The target is the anti-sigma F factor antagonist from Lachnospiraceae, or possibly one domain of it, and the starting design is an 88-residue minibinder.

Target sequence: MKTENKLEMISPMVKNSGATYRVKEHCLIVELKSDLDHHVSIQVKEHSDRIIQTENIRHVIFDFSNTSFMDSSGIGVIMGRYKQVKFTGGSLAVTGITPPVDRILKISGLYKIIQKYETIKEALNAF

Starting design: PFFDLWEGLPFNDYFRRLLREVADRFSEEEQIEVLQPLLLYYYAVEVYEIAREEGKLSEEEEEEFEEILEEAKAEVERAVERRLRRRQ

A model of the two together, with the target as the first chain:
Amino acid sequence: MKTENKLEMISPMVKNSGATYRVKEHCLIVELKSDLDHHVSIQVKEHSDRIIQTENIRHVIFDFSNTSFMDSSGIGVIMGRYKQVKFTGGSLAVTGITPPVDRILKISGLYKIIQKYETIKEALNAF
Amino acid sequence: PFFDLWEGLPFNDYFRRLLREVADRFSEEEQIEVLQPLLLYYYAVEVYEIAREEGKLSEEEEEEFEEILEEAKAEVERAVERRLRRRQ
């Protein structure tokens, strides 16, 4: 009954958690609704781990359009998802980056291994 | 859950003692604030290793990364010292 689990995880549970999750074209799209601090990062880790383990996920997109802050735990959750999809030859992208988040991503060096796009559609087209 | 992010580090005795001092003296929220420069340093090292293994670093970029590591280490030392002094 794997189809029911996919629908349940994508649709109702995640609207109130600081991020929403959807799957499109083998891509997990994580739309952040609040700052990516350690509380949200733990939730994102737990939810994305389940989706990647149970769905055929090749790529991950983090959308920062509604987010202006991230601490180092957010770097950790991004890097963890990168390692998971890289294992199967996939990629990770970020979108909707604001200047404060851009600085953190630069300092961490993440732009050397992930890609930035302006929109989710642009990221999907690049995969 | 928070310490799950730490298990991938090659913790030596220095870091373990530092983490214990932080854990004994600060709330979970304060521990995260105090440890931000250390977490940034750890993740920068991990990213550097990945990028080097993938052949994505130029000679100039390797030098820039070493500067980032030194700055992060210095920030960790300063942040820990400042927080410990406030608690005394």
């Amino acid at each position: 009954m794997k189809t029911e689990n996919k629908l349940e995880m994508i649709s109702p549970m995640v609207k109130n958690s600081g991020a929403t999750y959807r799957v499109k074209e083998h891509c997990l799209i994580v739309e952040l609704k609040s700052d990516l601090d350690h509380h949200v990062s733990i939730q994102v880790k737990e939810h994305s781990d389940r989706i990647i383990q149970t769905e055929n996920i090749r790529h991950v997109i983090f959308d920062f359009s509604n987010t202006s802050f991230m601490d180092s735990s957010g770097i950790g959750v991004i890097m963890g998802r990168y390692k998971q999809v890289k294992f199967t030859g996939g990629s990770l992208a970020v979108t909707g980056i604001t200047p404060p988040v851009d600085r953190i991503l630069k300092i961490s060096g993440l732009y050397k291994i992930i890609q930035k796009y302006e929109t989710i559609k642009e990221a999907l087209n690049a995969f | 859950p928070f310490f799950d992010l730490w298990e991938g580090l090659p913790f030596n005795d220095y870091f373990r003692r530092l983490l214990r001092e932080v854990a004994d003296r600060f709330s979970e929220e304060e521990q995260i604030e105090v440890l931000q420069p250390l977490l940034l340093y750890y993740y920068a090292v991990e990213v550097y290793e990945i990028a080097r293994e993938e052949g994505k670093l130029s000679e100039e970029e390797e030098e820039e990364f070493e500067e980032i590591l030194e700055e992060a280490k210095a920030e960790v030392e300063r942040a820990v010292e400042r927080r410990l002094r406030r608690r005394q």

Every structure and binding effect described here is computed, so however plausible it looks, none has been measured.

The binder rests mainly on its second helix. At one end, its E29 hydrogen-bonds to target H39, I32 lies against H38, and Q36 hydrogen-bonds to S72. In the middle, binder L40, Y43, V47 and I50 cover a largely nonpolar stretch of the target that includes I75, G76, M79, S108, G109, L110 and I113. Binder E46, E54 and E61 form salt bridges with target K83, K86 and K112, respectively. Each round mutates the parent, meaning the best design so far, and is compared with it.

## Round 1

What does Q36N/L40I/V47S do in the binder's second helix?

Prediction: It is expected to enhance affinity. Binder N36 keeps the glutamine's hydrogen bonds to target S72 but no longer touches D71, and I40 trades target S108 for the nonpolar I75 and I107. Binder S47 gives up the valine's packing on target L110 and I113, stays against G109, and hydrogen-bonds to the S108 backbone. Binder A44 also gains a backbone hydrogen bond to target S108, and W6 reaches S72. Smaller side chains may let the helix sit closer, though no single mutation can take the credit. This design becomes the parent.

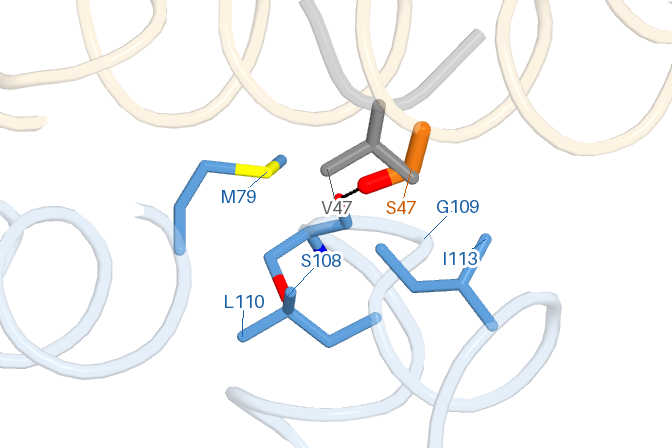
V47S beside target M79, S108, G109, L110 and I113, with the old side chain gray, the new one orange and target residues blue. Throughout, dashed lines are the polar contacts of just the one model drawn; some don't hold up in repeat predictions, and the text doesn't count them.

## Round 2

How does the binder fare with G8A/S47V?

Prediction: The effect is negative. Valine 47 again packs against the target's G109, L110 and I113, along with M79, but binder positions 44 and 47 lose their hydrogen bonds to the S108 backbone. In the binder's N-terminal loop, A8 only grazes target K83, to which G8 made a backbone hydrogen bond. The extra nonpolar contact apparently does not repay these losses.

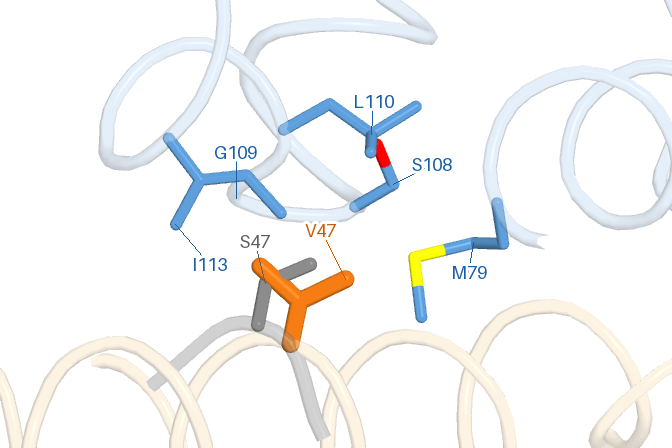
S47V with target M79, S108, G109, L110 and I113.

## Round 3

What follows from L5V/W6L/G8L in the binder's N-terminal loop?

Prediction: Affinity is expected to fall. In the parent, binder L5 lies against target H38, S41, I42 and S73, while W6 packs on S72 and S73 and hydrogen-bonds to S72. None of the new residues holds a steady contact, and binder E7 loses its salt bridge with target R81. The loop seems to let go as a unit.

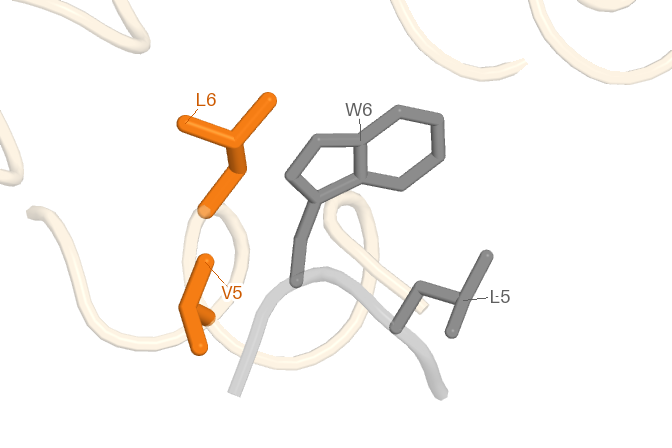
L5V/W6L, with the old binder overlaid on the new pose and no target residue near enough to draw.

## Round 4

And G8A/E54R, which includes a charge reversal?

Prediction: The effect is strongly negative. Binder R54 still hydrogen-bonds to target Y82, but it places a positive charge beside K86, where glutamate formed a salt bridge. Binder A8 has no lasting contact, and L5 loses much of its packing. Repulsion probably adds to the cost of a loosened loop.

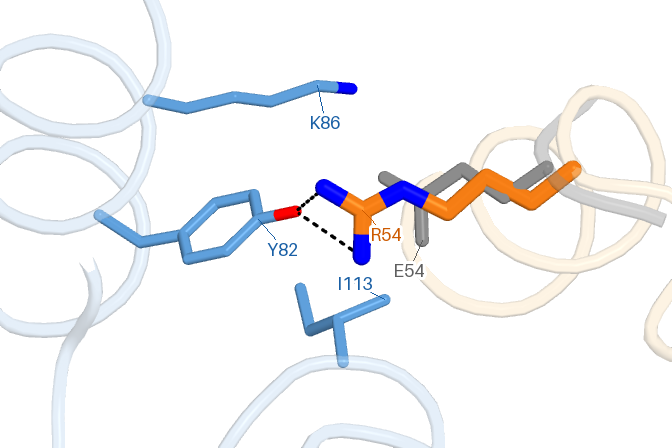
E54R near target Y82, K86 and I113.

## Round 5

What comes of E7L/E28H/A51G?

Prediction: These mutations are expected to reduce affinity. Binder E7 lay against target K45 and G80 and paired with R81, whereas leucine has no charge to offer and makes no steady contact. Binder H28 loses the glutamate's contact with target H38, and position 51 stays marginal. A new salt bridge from binder E64 to target K112 evidently does not compensate.

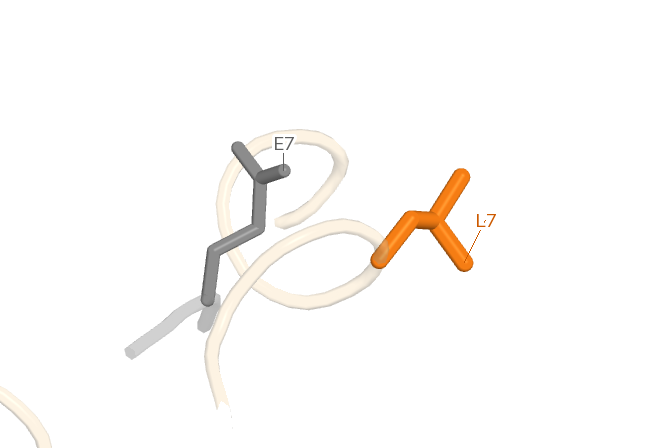
E7L, with the old binder superimposed on the new pose and no target residue within drawing range.

## Round 6

How does the second helix respond to A44G/I50F/E54R?

Prediction: A large drop in affinity is expected, and the binder cannot be placed reliably. In the parent, binder A44 sits against target S108, I50 against M79, Y82 and I113, and E54 against K86. Glycine could weaken the helix, phenylalanine could crowd its site, and arginine could repel the lysine, but these possibilities cannot be separated.

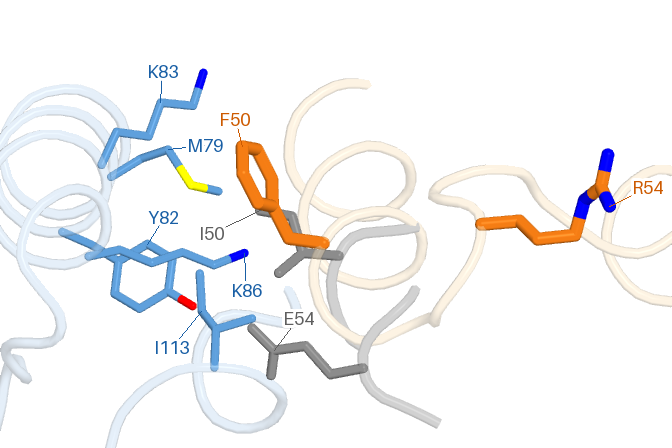
I50F/E54R with target M79, Y82, K83, K86 and I113.

## Round 7

What happens with E7K/N36Y?

Prediction: The effect is strongly negative, and the binding position becomes uncertain. Lysine at binder position 7 cannot pair with target R81 as glutamate did. Tyrosine may also be too bulky where binder N36 hydrogen-bonded to target S72.

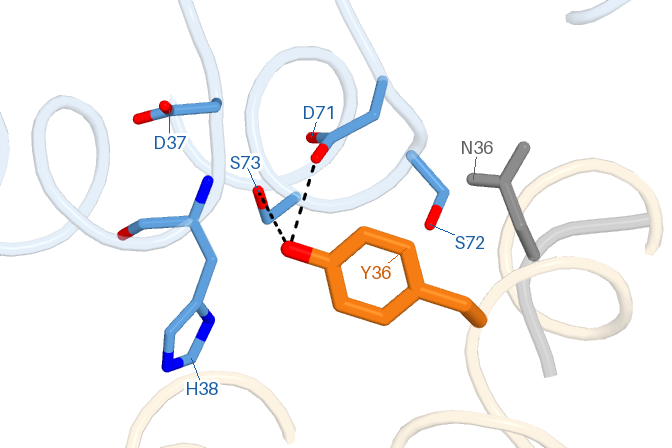
N36Y near target D37, H38, D71, S72 and S73.

## Round 8

What if two binder glutamates become basic, through E7R/E54K?

Prediction: Affinity is expected to decline sharply. Binder R7 has no stable contact in place of the salt bridge to target R81. Binder K54 loses the hydrogen bond to target Y82 and sits near the like-charged K86. Binder G8 and I50 lose contacts too. This basic side of the target appears to suit acidic partners.

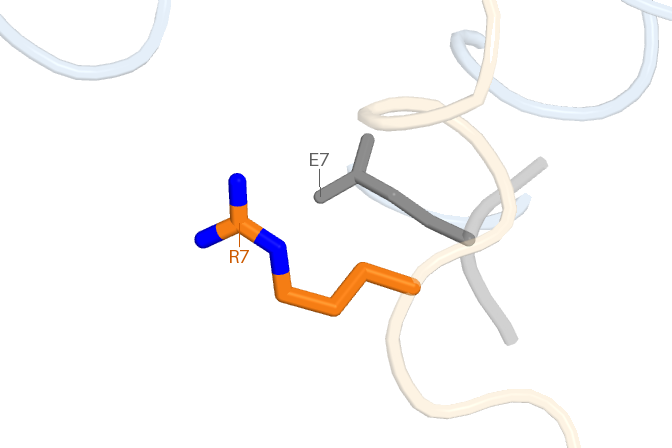
E7R, with the old binder laid over the new pose and no target residue close enough to show.

## Round 9

Where does G8L/N36F lead?

Prediction: The effect is again strongly negative, with no dependable pose. Phenylalanine at binder position 36 lacks the amide that suited the hydroxyl and backbone of target S72. Leucine at binder position 8 may prevent the loop shape that let glycine bond to target K83.

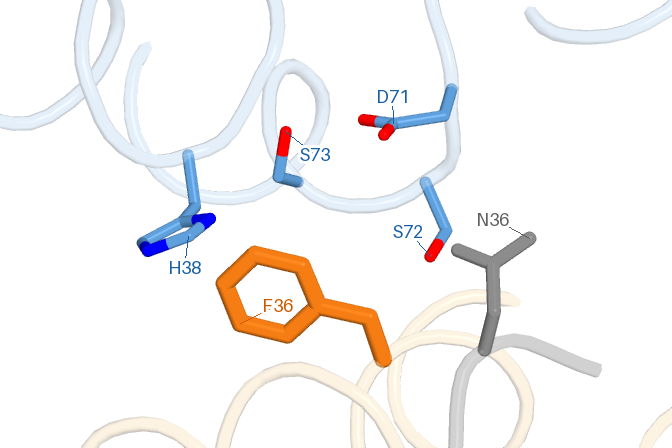
N36F near target H38, D71, S72 and S73.

## Round 10

What is the effect of E7V/Y43S?

Prediction: It is negative. The ring of binder Y43 covered target I75, G76 and M79, while the small serine instead touches S108 and hydrogen-bonds to its backbone. Binder S47 loses its own bond there, and V7 keeps none of the glutamate's contacts. Uncovering the nonpolar patch probably contributes to the loss.

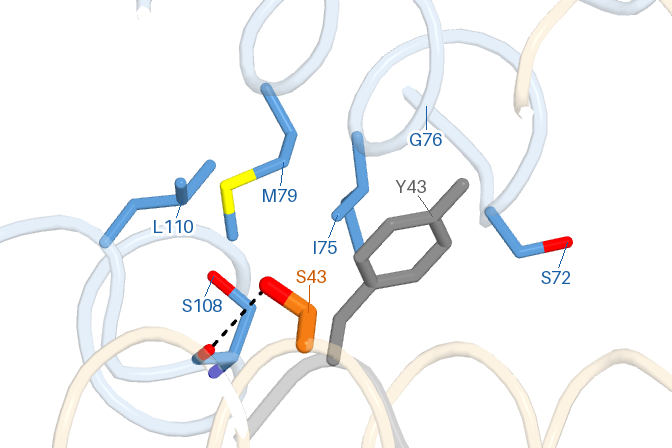
Y43S with target S72, I75, G76, M79, S108 and L110.

## Round 11

How does W6L/E7D/S47V compare with the parent?

Prediction: It is expected to reduce affinity greatly. The binder shifts on the target, and neither its L6 nor its D7 holds a contact. Aspartate keeps the negative charge, so reach or support from neighboring residues may matter too. Binder V47 again exchanges the hydrogen bond to target S108 for nonpolar packing.

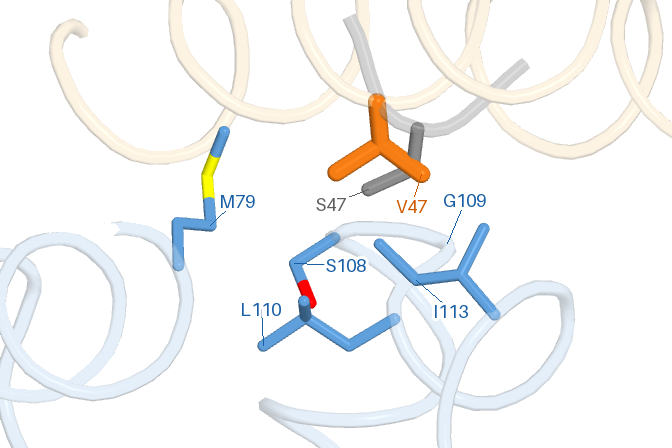
S47V beside target M79, S108, G109, L110 and I113.

## Round 12

What do A44T/A51D do at two small positions in the second helix?

Prediction: Their effect is negative. Binder T44 still touches target S108 and hydrogen-bonds to the I107 backbone, but the alanine's backbone bond to S108 is gone. Binder D51 rests against target K112 without forming a salt bridge, while G8 and E46 lose contacts with target K83. The larger side chains may nudge the helix out of place.

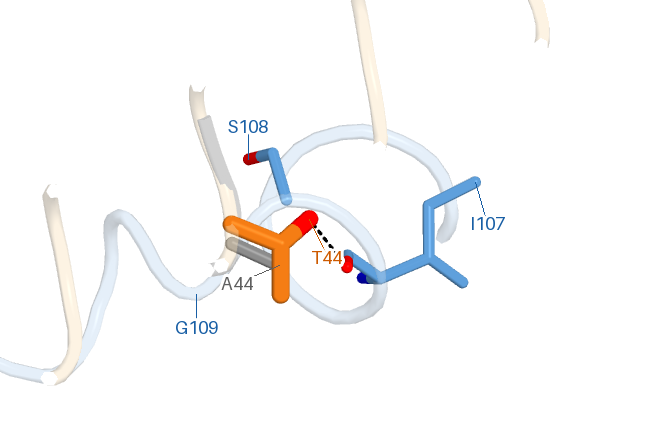
A44T next to target I107, S108 and G109.

## Round 13

What about I32K/N36Q?

Prediction: Affinity is expected to decrease. Binder Q36 preserves the hydrogen bonds to target S72, but K32 loses the isoleucine's packing on target H38 and D71 and finds no salt bridge with that aspartate. Binder E7, G8 and E28 also shed contacts. Position 32 is the likelier cause, though it is not tested alone.

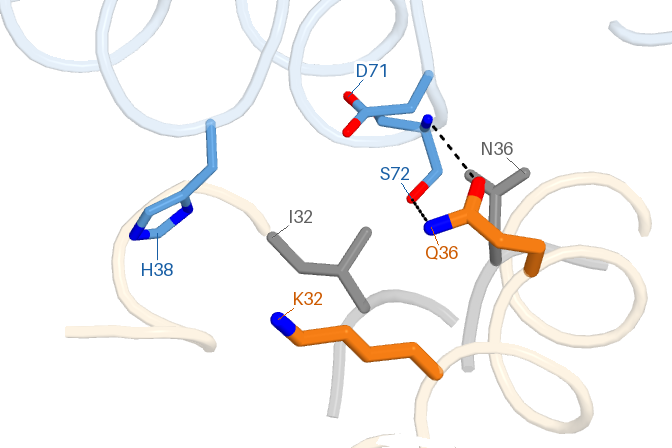
I32K/N36Q with target H38, D71 and S72.

## Round 14

What does A72N/K73A do at the start of the binder's fourth helix?

Prediction: The effect is positive. Neither position touches the target steadily, before or after. Elsewhere, binder Y48 gains contact with target G109, and A51 and E61 with K112, while binder E54 loses its hydrogen bond to target Y82. Any benefit is presumably indirect. Both mutations join the parent.

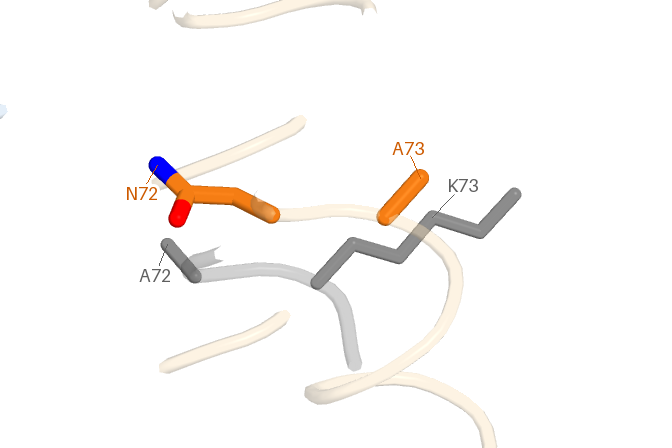
A72N/K73A, with no target residue near enough to draw.

## Round 15

And V76I/R85A, further along the same helix?

Prediction: The pair is expected to enhance affinity. Both binder positions remain off the interface, and binder Y48 loses its contact with target G109, so the contacts do not explain the gain. These mutations are carried forward as well.

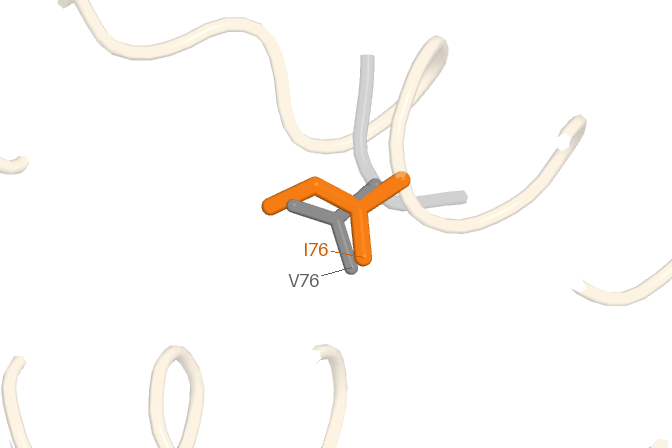
V76I, with no target residue in drawing range.

## Round 16

How does A44V/K56Y turn out?

Prediction: The effect is negative. Like threonine earlier, valine at binder position 44 touches target S108 but loses the backbone hydrogen bond, suggesting little room for a branched side chain. Binder Y56 merely brushes target K86 and K112, where the lysine made no steady contact. Binder I40 leaves target I107, and binder E64 no longer pairs with target K112.

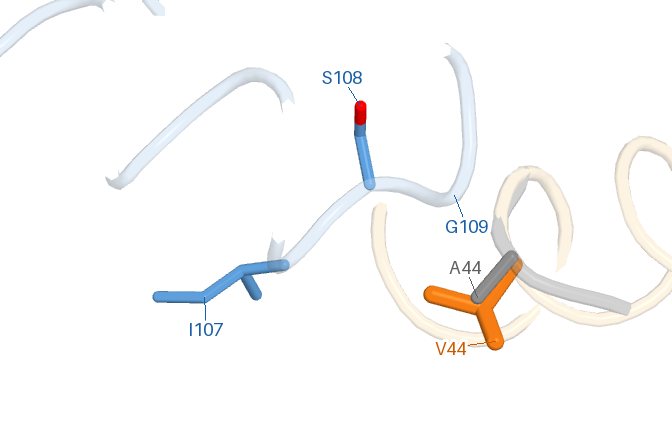
A44V next to target I107, S108 and G109.

## Round 17

What results from R25M/P37A?

Prediction: Reduced affinity is expected. Neither binder position contacts the target steadily in either design. However, binder E29 and I32 lose their packing on target H38, and I32 also leaves D71, despite gains at binder W6 and I40. Removing the proline may reshape this end of the second helix.

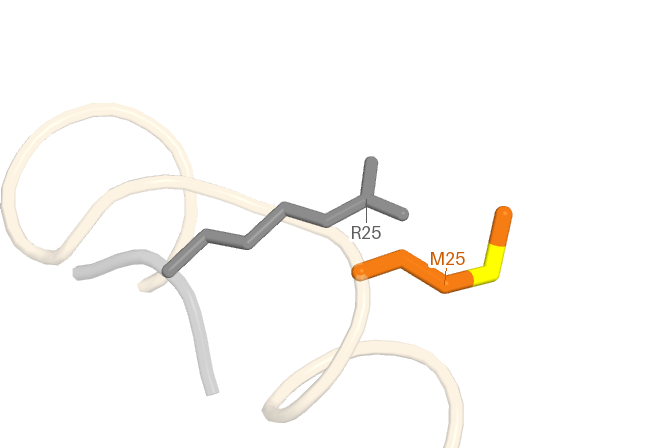
R25M, with the old binder overlaid on the new pose and no target residue close enough to draw.

## Round 18

What does E21G/S27N do?

Prediction: Affinity is expected to stay about the same. These binder positions, in the first helix and the following loop, make no lasting target contact before or after. Binder K56 comes near the like-charged target K86, with no clear cost. The parent is retained.

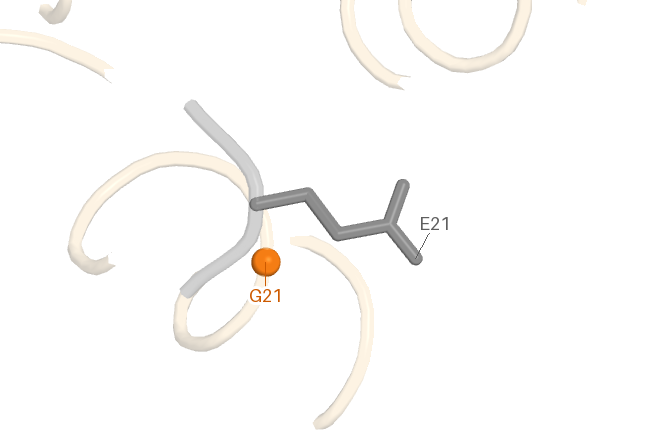
E21G, with no target residue near enough to show.

## Round 19

How does the binder fare with I32S/E61Q?

Prediction: The effect is negative. Binder S32 hydrogen-bonds to target D71 but gives up the isoleucine's packing on H38 and D71. Neutral binder Q61 still touches target K112, without the salt bridge. The new hydrogen bond seems a poor exchange for the lost packing and charge pairing.

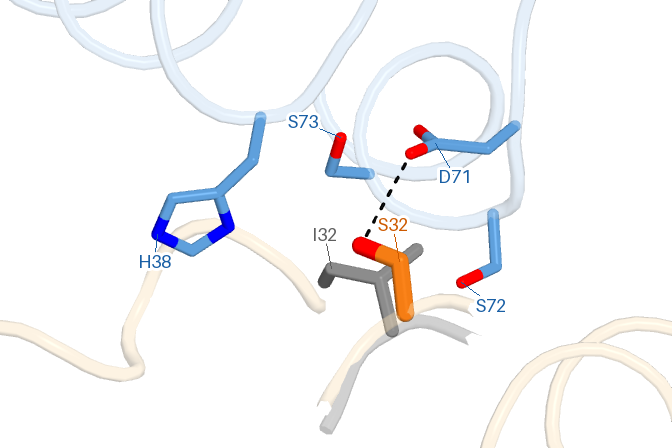
I32S with target H38, D71, S72 and S73.

## What the target wants

The best design comes from round 15 and carries Q36N/L40I/V47S/A72N/K73A/V76I/R85A. It is predicted to bind far better than the start, with a confidently modelled interface.

Final design: PFFDLWEGLPFNDYFRRLLREVADRFSEEEQIEVLNPLLIYYYAVESYEIAREEGKLSEEEEEEFEEILEENAAEIERAVERRLARRQ

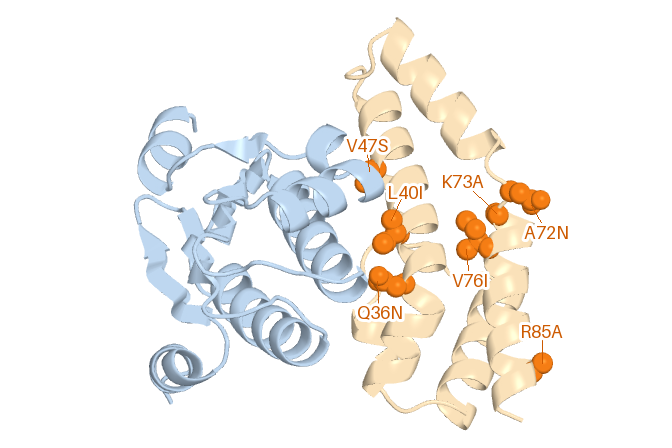
The whole final complex, with the target pale blue, the binder pale orange and side chains that differ from the start as orange spheres.

Every round combines mutations, so preferences at single positions are inferences. The predictions favor a helix with large hydrophobic side chains, binder Y43 and I50, over the target's patch around M79, and binder I32 against target H38 and D71. Small residues suit the approach to target S108, where binder A44 and S47 hydrogen-bond to the backbone, with I40 on target I107 nearby. Target S72 is best met by an amide, such as binder N36.

Around this core, the predictions favor glutamates: binder E7 for target R81, E46 for K83, E54 for K86, and E61 and E64 for K112. They also favor keeping the binder's L5, W6, E7 and G8 together as a loop that adds a second contact surface.

They disfavor positive charge at binder positions 7 and 54, aromatic rings at 36, branched side chains at 44 and 47, polar replacements at 32, and anything tried in place of G8. Positions away from the interface also deserve attention, since changes in and beside the fourth helix improve predicted affinity without touching the target.